# Nanobody designs against a cyclic-phosphate processing receiver domain

The starting design is a 115-residue nanobody modelled against helices and adjoining loops of its target, a cyclic-phosphate processing Receiver domain-containing protein from Planctomycetota. The target sequence may be just one domain of that protein.

Target: MTSTIVILDDELDRLEAMNAVLSEELSQYKIAMFKNAPDIIAWLQDSISSAALISLDHDLFPQSEAEPDPGTGRDVADFIATQSPVCHVIIHTTNSIAAPGMEMVLNDAGWTNSRVMPFNDLEWVTTWWIREVIDHLK

Starting design: QVQLVESGGALVQPGGSLRLSCAASGFTLGLFVTRWYRQAPGKEREWVAGMSYGGKFISYEDSVKGRFTISRDDARNTVYLQMNSLKPEDTAVYYCNVIRNKQYWGQGTQVTVSS

The two are predicted to dock like this:
Amino acid sequence: MTSTIVILDDELDRLEAMNAVLSEELSQYKIAMFKNAPDIIAWLQDSISSAALISLDHDLFPQSEAEPDPGTGRDVADFIATQSPVCHVIIHTTNSIAAPGMEMVLNDAGWTNSRVMPFNDLEWVTTWWIREVIDHLK
Amino acid sequence: QVQLVESGGALVQPGGSLRLSCAASGFTLGLFVTRWYRQAPGKEREWVAGMSYGGKFISYEDSVKGRFTISRDDARNTVYLQMNSLKPEDTAVYYCNVIRNKQYWGQGTQVTVSS
Repeated sequence: MTSTIVILDDELDRLEAMNAVLSEELSQYKIAMFKNAPDIIAWLQDSISSAALISLDHDLFPQSEAEPDPGTGRDVADFIATQSPVCHVIIHTTNSIAAPGMEMVLNDAGWTNSRVMPFNDLEWVTTWWIREVIDHLK
Repeated sequence: QVQLVESGGALVQPGGSLRLSCAASGFTLGLFVTRWYRQAPGKEREWVAGMSYGGKFISYEDSVKGRFTISRDDARNTVYLQMNSLKPEDTAVYYCNVIRNKQYWGQGTQVTVSS
């Protein structure tokens, strides 16, 4: 029905790889992709009940000098923690300092979560990441 | 020791208002996630509203949006749920929930909306 896979990442090549593998292997799911914390939080405020899985990067960068502060994946985890758990959260960041904080906030709030570490190439998307998505879809 | 004490539950007529309080002791409430839940007879406990650490994010369950407001008074170490335009379907025991290392719950306060 209306289950959506929700992704936060500002790296276009990652988003393209994720869209491709999800479209091929999980075509029954909607895909919602966001490049900054305010946008994904606005979507989640209205639609979190339809989220089948949420995958979060931490570090986000403005797309131009005029763009407002994109926030971080930690902001999204803090927002998510205000609500009852509805799905699993993947943390897909290379930021080894921020990831434990995101895990702690989600764990404390009762949200199941796991971590997928990106590689330099995109192989992690079509191997480890997609497997973790499939294993934890609600 | 961590304690949460809810109060303010009452019998009210449909369309009425109530303000629930959850007074915390043993820790600083604003440093943690706070949520309100409710449980109607024979039903599962359901999430109603939440407030993140520092009050940065606030969220509401769809059926209460625009009618309920969560807020916090740091000086009194208390979180509130202002409930307006109450309906019979809002009848439930309301629980305060705080998230630290684990979840803490108050004892609950009964809200009854009936003619």

Numbering runs sequentially along each chain, without an antibody scheme. From the binder's CDR2, F57 lies against target I41, D75, D78 and F79, K56 forms a salt bridge with target D75, and S59 hydrogen-bonds to target T82. In CDR1, V33 touches target A81, and R35 reaches the target backbone at Q83 and A109. I99 in CDR3 rests on target D108 and A109. Framework residues Y37, W47 and K65 hydrogen-bond to target S84, the T82 backbone and the Q45 backbone, respectively.

All structures and effects here come from comparing computed predictions, not from measurements. Each design is built on and judged against the baseline, the best design up to that point.

## 1. F57L

With F57L in CDR2, the design is predicted to bind far worse. The phenylalanine ring spans target I41, D75, D78 and F79, whereas the leucine variant cannot be placed reliably. Leucine is also hydrophobic, so the missing ingredient may be a broad, flat ring.

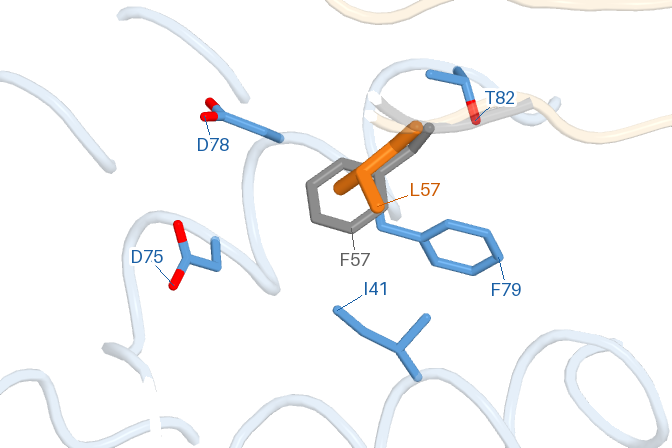
F57L is shown with the old side chain in gray, the new one in orange, and target I41, D75, D78, F79 and T82 in blue. These views use one predicted model apiece and draw its polar contacts as dashes; a bond that most other predictions lack is treated as absent in the text.

## 2. S52Q+R100K

The predicted effect of S52Q+R100K is strongly negative. In the baseline, binder S52 in CDR2 grazes target D78 and T82, and binder R100 in CDR3 just reaches target D108. The variant has no dependable pose, and this pair alone cannot show which change is responsible.

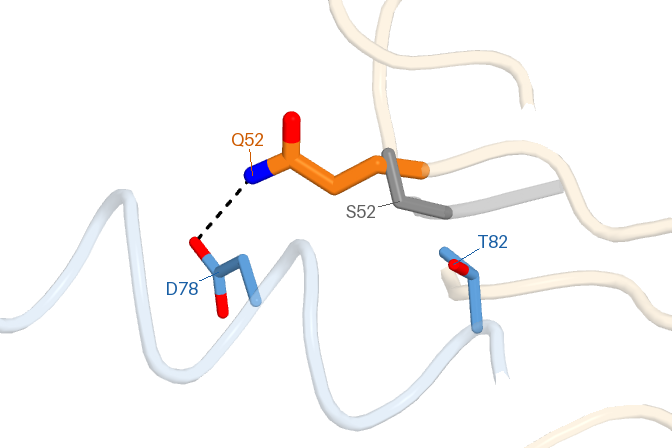
S52Q appears beside target D78 and T82.

## 3. K102R

K102R leaves predicted binding about the same and is not kept. Neither lysine nor arginine at this CDR3 position holds a contact with the target, and the positive charge is preserved, which fits a neutral result.

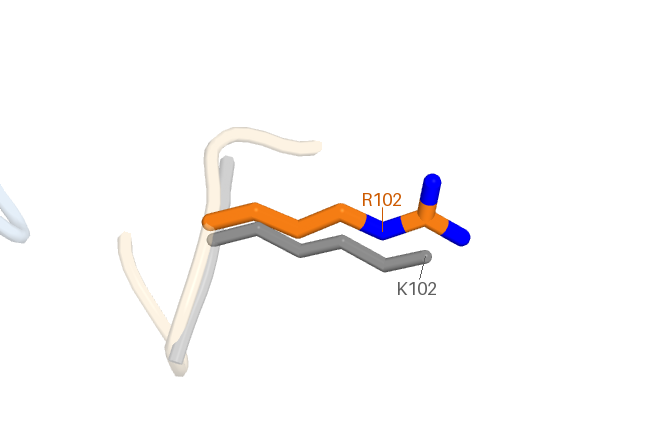
K102R is shown with no target residue near enough to draw.

## 4. F57W

F57W is predicted to bind worse, though the setback is smaller than with leucine. Phenylalanine's packing against target I41, D75, D78 and F79 gives way to an uncertain pose. Tryptophan may retain some benefit of an aromatic face while being too large for the patch.

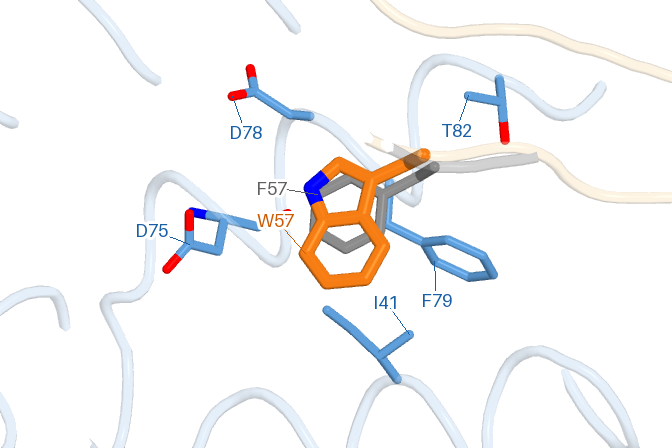
F57W is drawn with target I41, D75, D78, F79 and T82.

## 5. S59Y+R100Y

Combining S59Y+R100Y has a large negative predicted effect. Binder S59 hydrogen-bonds to target T82 and nestles against F79 and Q83, while binder R100 only brushes target D108. A tyrosine may not fit the serine's space, but with a paired change and no reliable pose, that remains an inference.

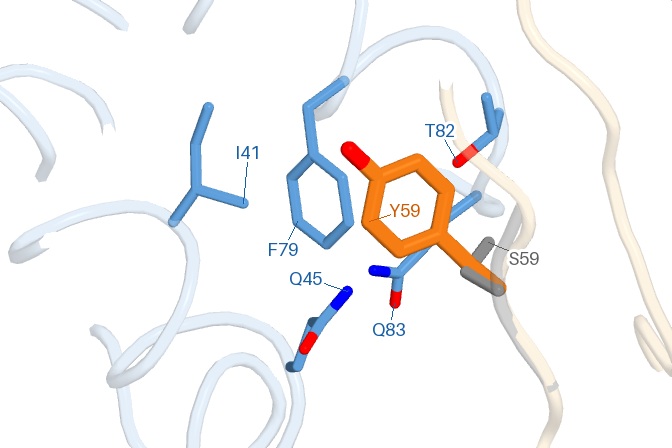
S59Y is laid onto the earlier design's pose, among target I41, Q45, F79, T82 and Q83.

## 6. R35I+R100L

The R35I+R100L design is predicted to bind much worse. Binder R35 ordinarily leans on target T82 and hydrogen-bonds to the backbone of Q83 and A109, far more than binder R100 does near target D108. The variant's placement is unresolved. Isoleucine's side chain cannot donate hydrogen bonds, a plausible cause, although the leucine may also contribute.

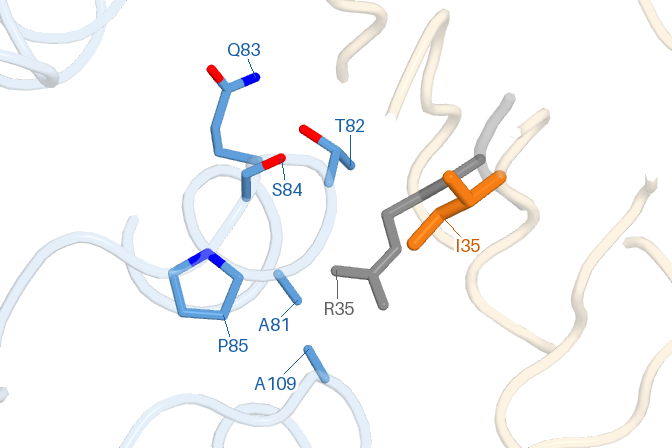
R35I is shown with target A81, T82, Q83, S84, P85 and A109.

## 7. S52Q

On its own, S52Q has a strongly negative predicted effect. The serine only skims target D78 and T82, yet glutamine leaves the binder without a convincing pose, perhaps because the gap is too narrow for it. This change would be enough to account for design 2.

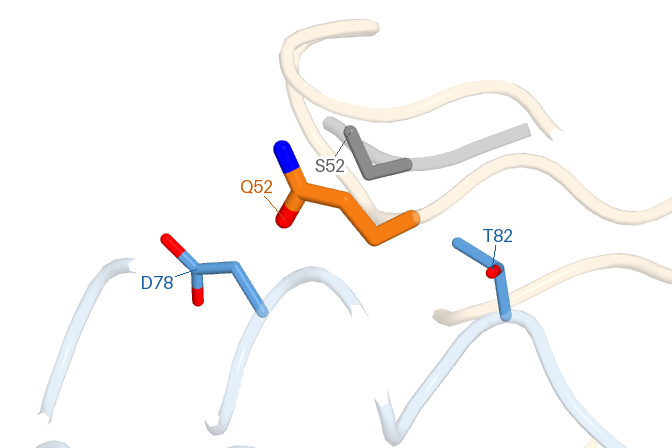
S52Q is drawn next to target D78 and T82.

## 8. K56N

Predicted binding is far worse with K56N. The binder's lysine pairs with target D75, and no trustworthy pose emerges after the change. Asparagine is shorter and uncharged, so the loss of that salt bridge is the likely reason.

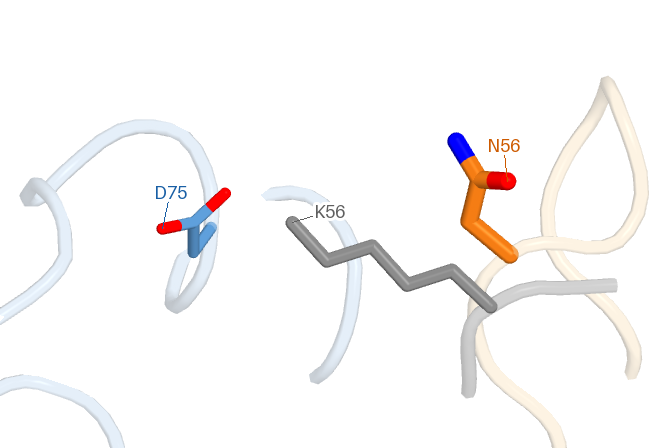
K56N appears with target D75.

## 9. R35Y

R35Y is predicted to bind much worse. The arginine's bonds to the target backbone at Q83 and A109 are removed, and the variant's position is uncertain. A rigid ring with a single hydroxyl probably cannot imitate a flexible side chain able to donate to several carbonyls.

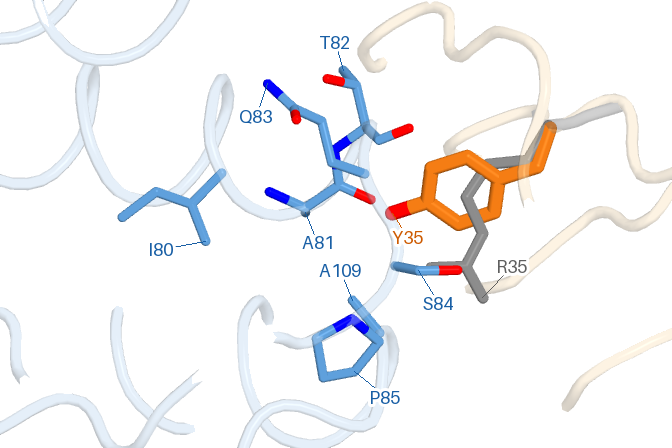
R35Y is overlaid on the earlier design's pose, near target A81, T82, Q83 and A109.

## 10. Y53K+R100Y

For Y53K+R100Y the predicted effect is positive, and this design becomes the baseline. Binder Y53 in CDR2 has no lasting target contact, while its replacement lysine sits near target R74, a normally unfavorable meeting of like charges. Binder Y100 gives up the arginine's light touch on target D108.

Elsewhere, binder R35 gains a bond to the target A81 backbone and packing against A109, while losing its T82 packing and Q83 backbone bond. Binder S59 no longer packs against target F79. These contacts do not clearly explain the gain, and neither change can be credited alone. Since R100Y is tolerated here, S59Y looks the likelier problem in design 5.

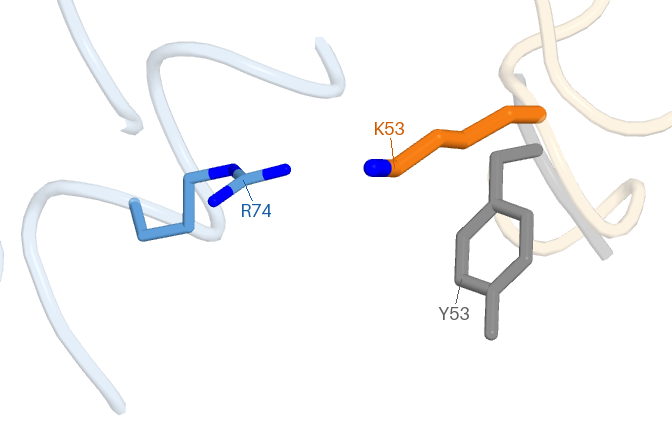
Y53K is shown near target R74.

## 11. F32N+R35Y

Against the new baseline, F32N+R35Y is predicted to bind far worse. Binder F32 in CDR1 has no stable contact, whereas R35 bonds to the target backbone at A81 and A109. The variant cannot be placed with confidence. R35Y is already damaging alone in design 9, making it the probable cause.

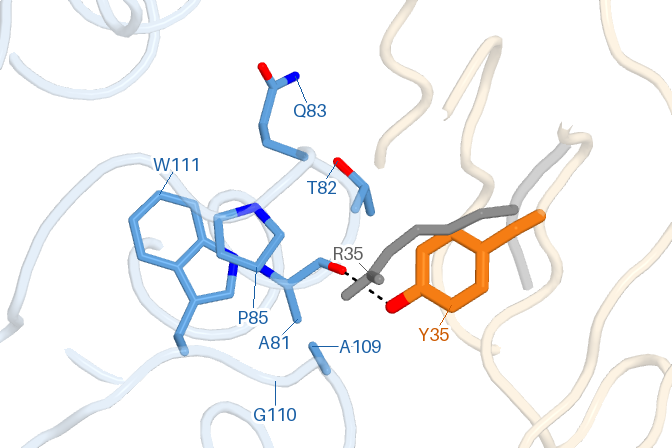
R35Y is drawn with target A81, T82, Q83, P85, A109, G110 and W111.

## 12. K102R

In this background, K102R has a negative predicted effect. Again neither side chain engages the target steadily, so the contacts offer no explanation. Comparison with design 3 shows that a neutral change need not stay neutral once other positions differ.

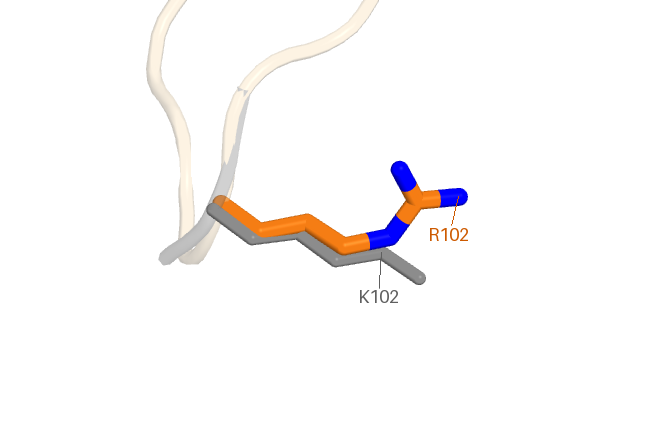
K102R appears without any target residue in drawing range.

## 13. Y100E

Y100E makes predicted binding much worse. The binder's tyrosine has no persistent target contact, yet glutamate leaves the pose in doubt. The original arginine here reaches target D108, so repulsion between acidic side chains is one possible reason.

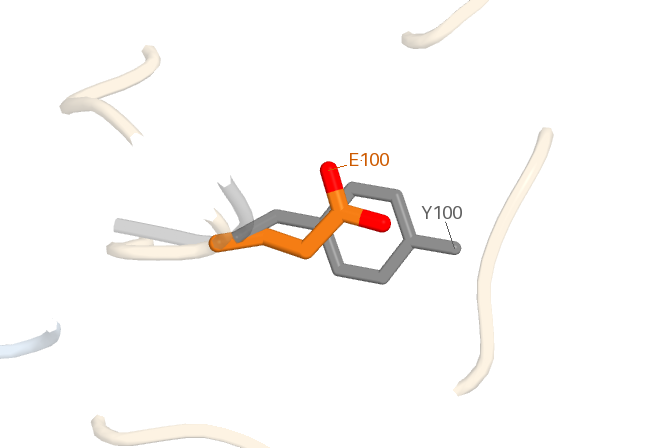
Y100E is shown with no target residue close enough to include.

## 14. K53W+F57I

The predicted effect of K53W+F57I is sharply negative. The pair removes the binder's positive charge near target R74, but also the ring covering target I41, D75, D78 and F79, and no reliable pose remains. Designs 1 and 4 point toward the lost phenylalanine, though the tryptophan's share is unknown.

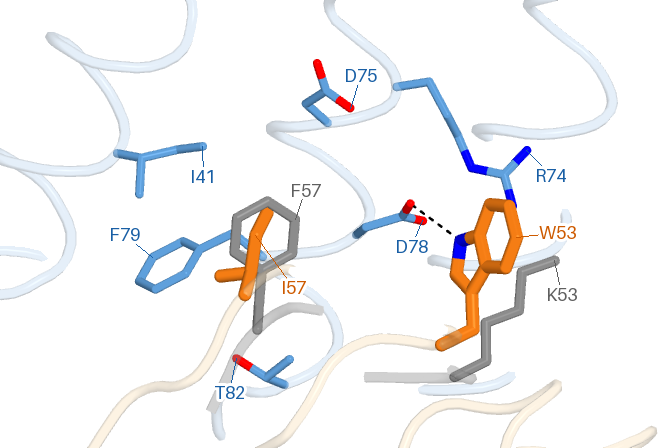
K53W+F57I is drawn with target I41, R74, D75, D78, F79 and T82.

## 15. I99Y

With I99Y in CDR3, the design is predicted to bind worse. Isoleucine rests on target D108 and A109, and tyrosine extends that footprint to N107 and G110. Binder R35 gains packing and a backbone bond at target Q83, and binder Y37 gains packing against target S84, while binder S59 loses its contact with target Q83. A wider footprint is thus no guarantee of improvement; the bulkier ring may shift the binder into a poorer fit.

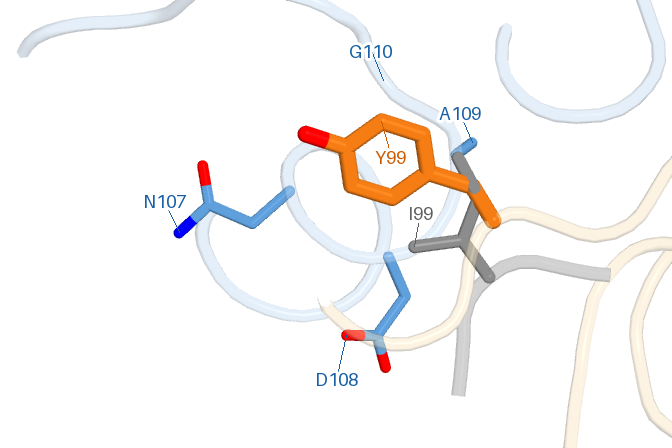
I99Y appears against target N107, D108, A109 and G110.

## 16. R35E+G50A

R35E+G50A has a large negative predicted effect. Binder R35 bonds to the target backbone at A81 and A109, and binder G50 in CDR2 lies just within reach of target T82. The variant has no well-defined placement. Glutamate is a poor partner for backbone carbonyls and alanine could crowd target T82, but their effects cannot be separated.

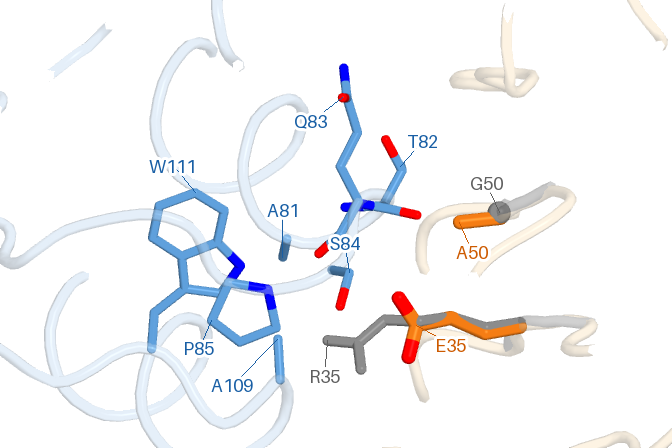
R35E+G50A is laid onto the earlier design's pose, beside target A81, T82, Q83 and A109.

## 17. F32A

F32A is predicted to bind better and joins the baseline. Neither residue at this CDR1 position contacts the target steadily. Nearby, binder R35 trades its target A81 backbone bond and A109 packing for a Q83 backbone bond and packing against T82 and Q83. The benefit seems indirect, perhaps because removing the ring lets the loop settle differently.

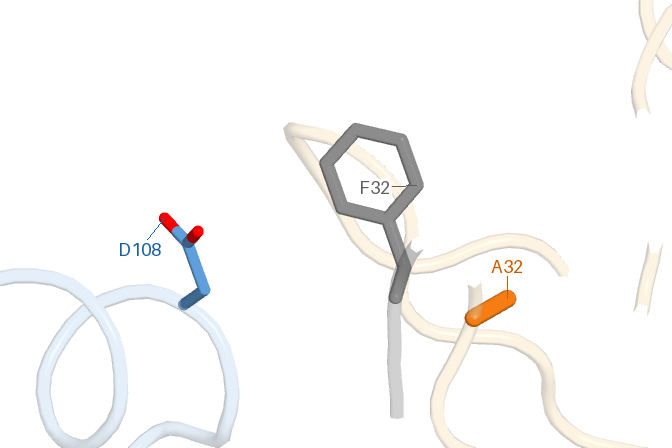
F32A is shown with target D108.

## 18. N101G

The predicted effect of N101G is positive, and the change is kept. Asparagine and glycine at this CDR3 position both merely graze target D108, so contacts do not explain the gain. Glycine may allow a backbone turn that suits the loop better.

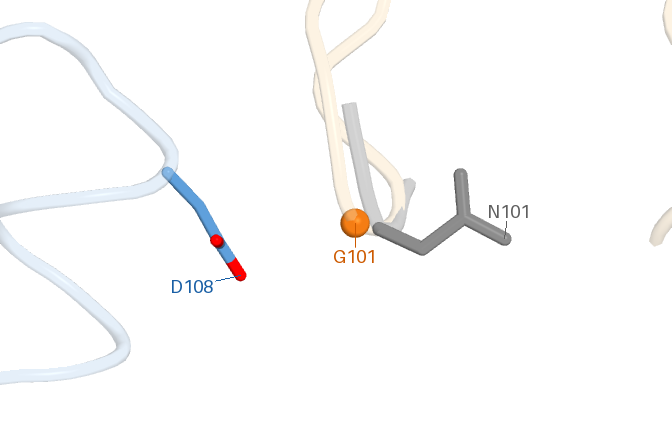
N101G is drawn beside target D108.

## The resulting design

The best design overall is design 18, which carries F32A+Y53K+R100Y+N101G and is predicted to bind far better than the start.

Final sequence: QVQLVESGGALVQPGGSLRLSCAASGFTLGLAVTRWYRQAPGKEREWVAGMSKGGKFISYEDSVKGRFTISRDDARNTVYLQMNSLKPEDTAVYYCNVIYGKQYWGQGTQVTVSS

Its interface is modelled with confidence and keeps most of the original contacts. Binder K65 adds a salt bridge to target D46, and the target A109 backbone now bonds to binder Q103 instead of R35.

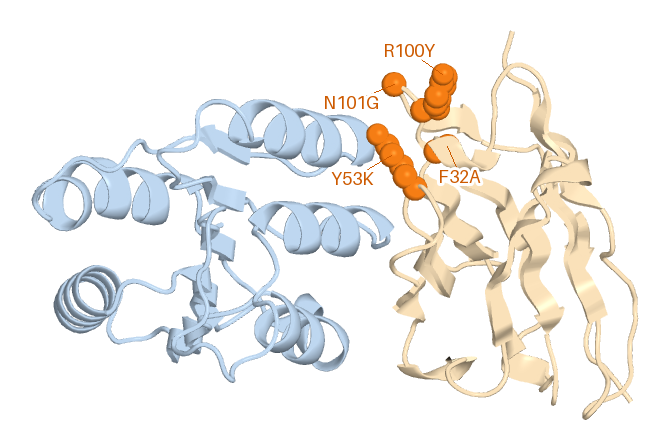
The whole final complex shows the target in pale blue and the binder in pale orange, with side chains that differ from the start as orange spheres.

## What this target wants from a binder

The predictions favor phenylalanine at binder position 57 over target I41 and F79, a long positive side chain at 56 for target D75, and arginine at 35 to bond with the target backbone around Q83. Binder position 52 does better with small serine than with glutamine, and 99 with isoleucine than with tyrosine. Small residues at binder 50 and 59 also look prudent, though that evidence comes from paired changes. Framework Y37, W47 and K65 contact the target in both the starting and final models but are untested.

The predicted gains come from the margins, at binder 32, 101 and the 53 and 100 pair. The models favor exploring there while avoiding replacement of binder R35, K56 or F57, extra bulk facing target T82, and an acidic side chain at binder position 100.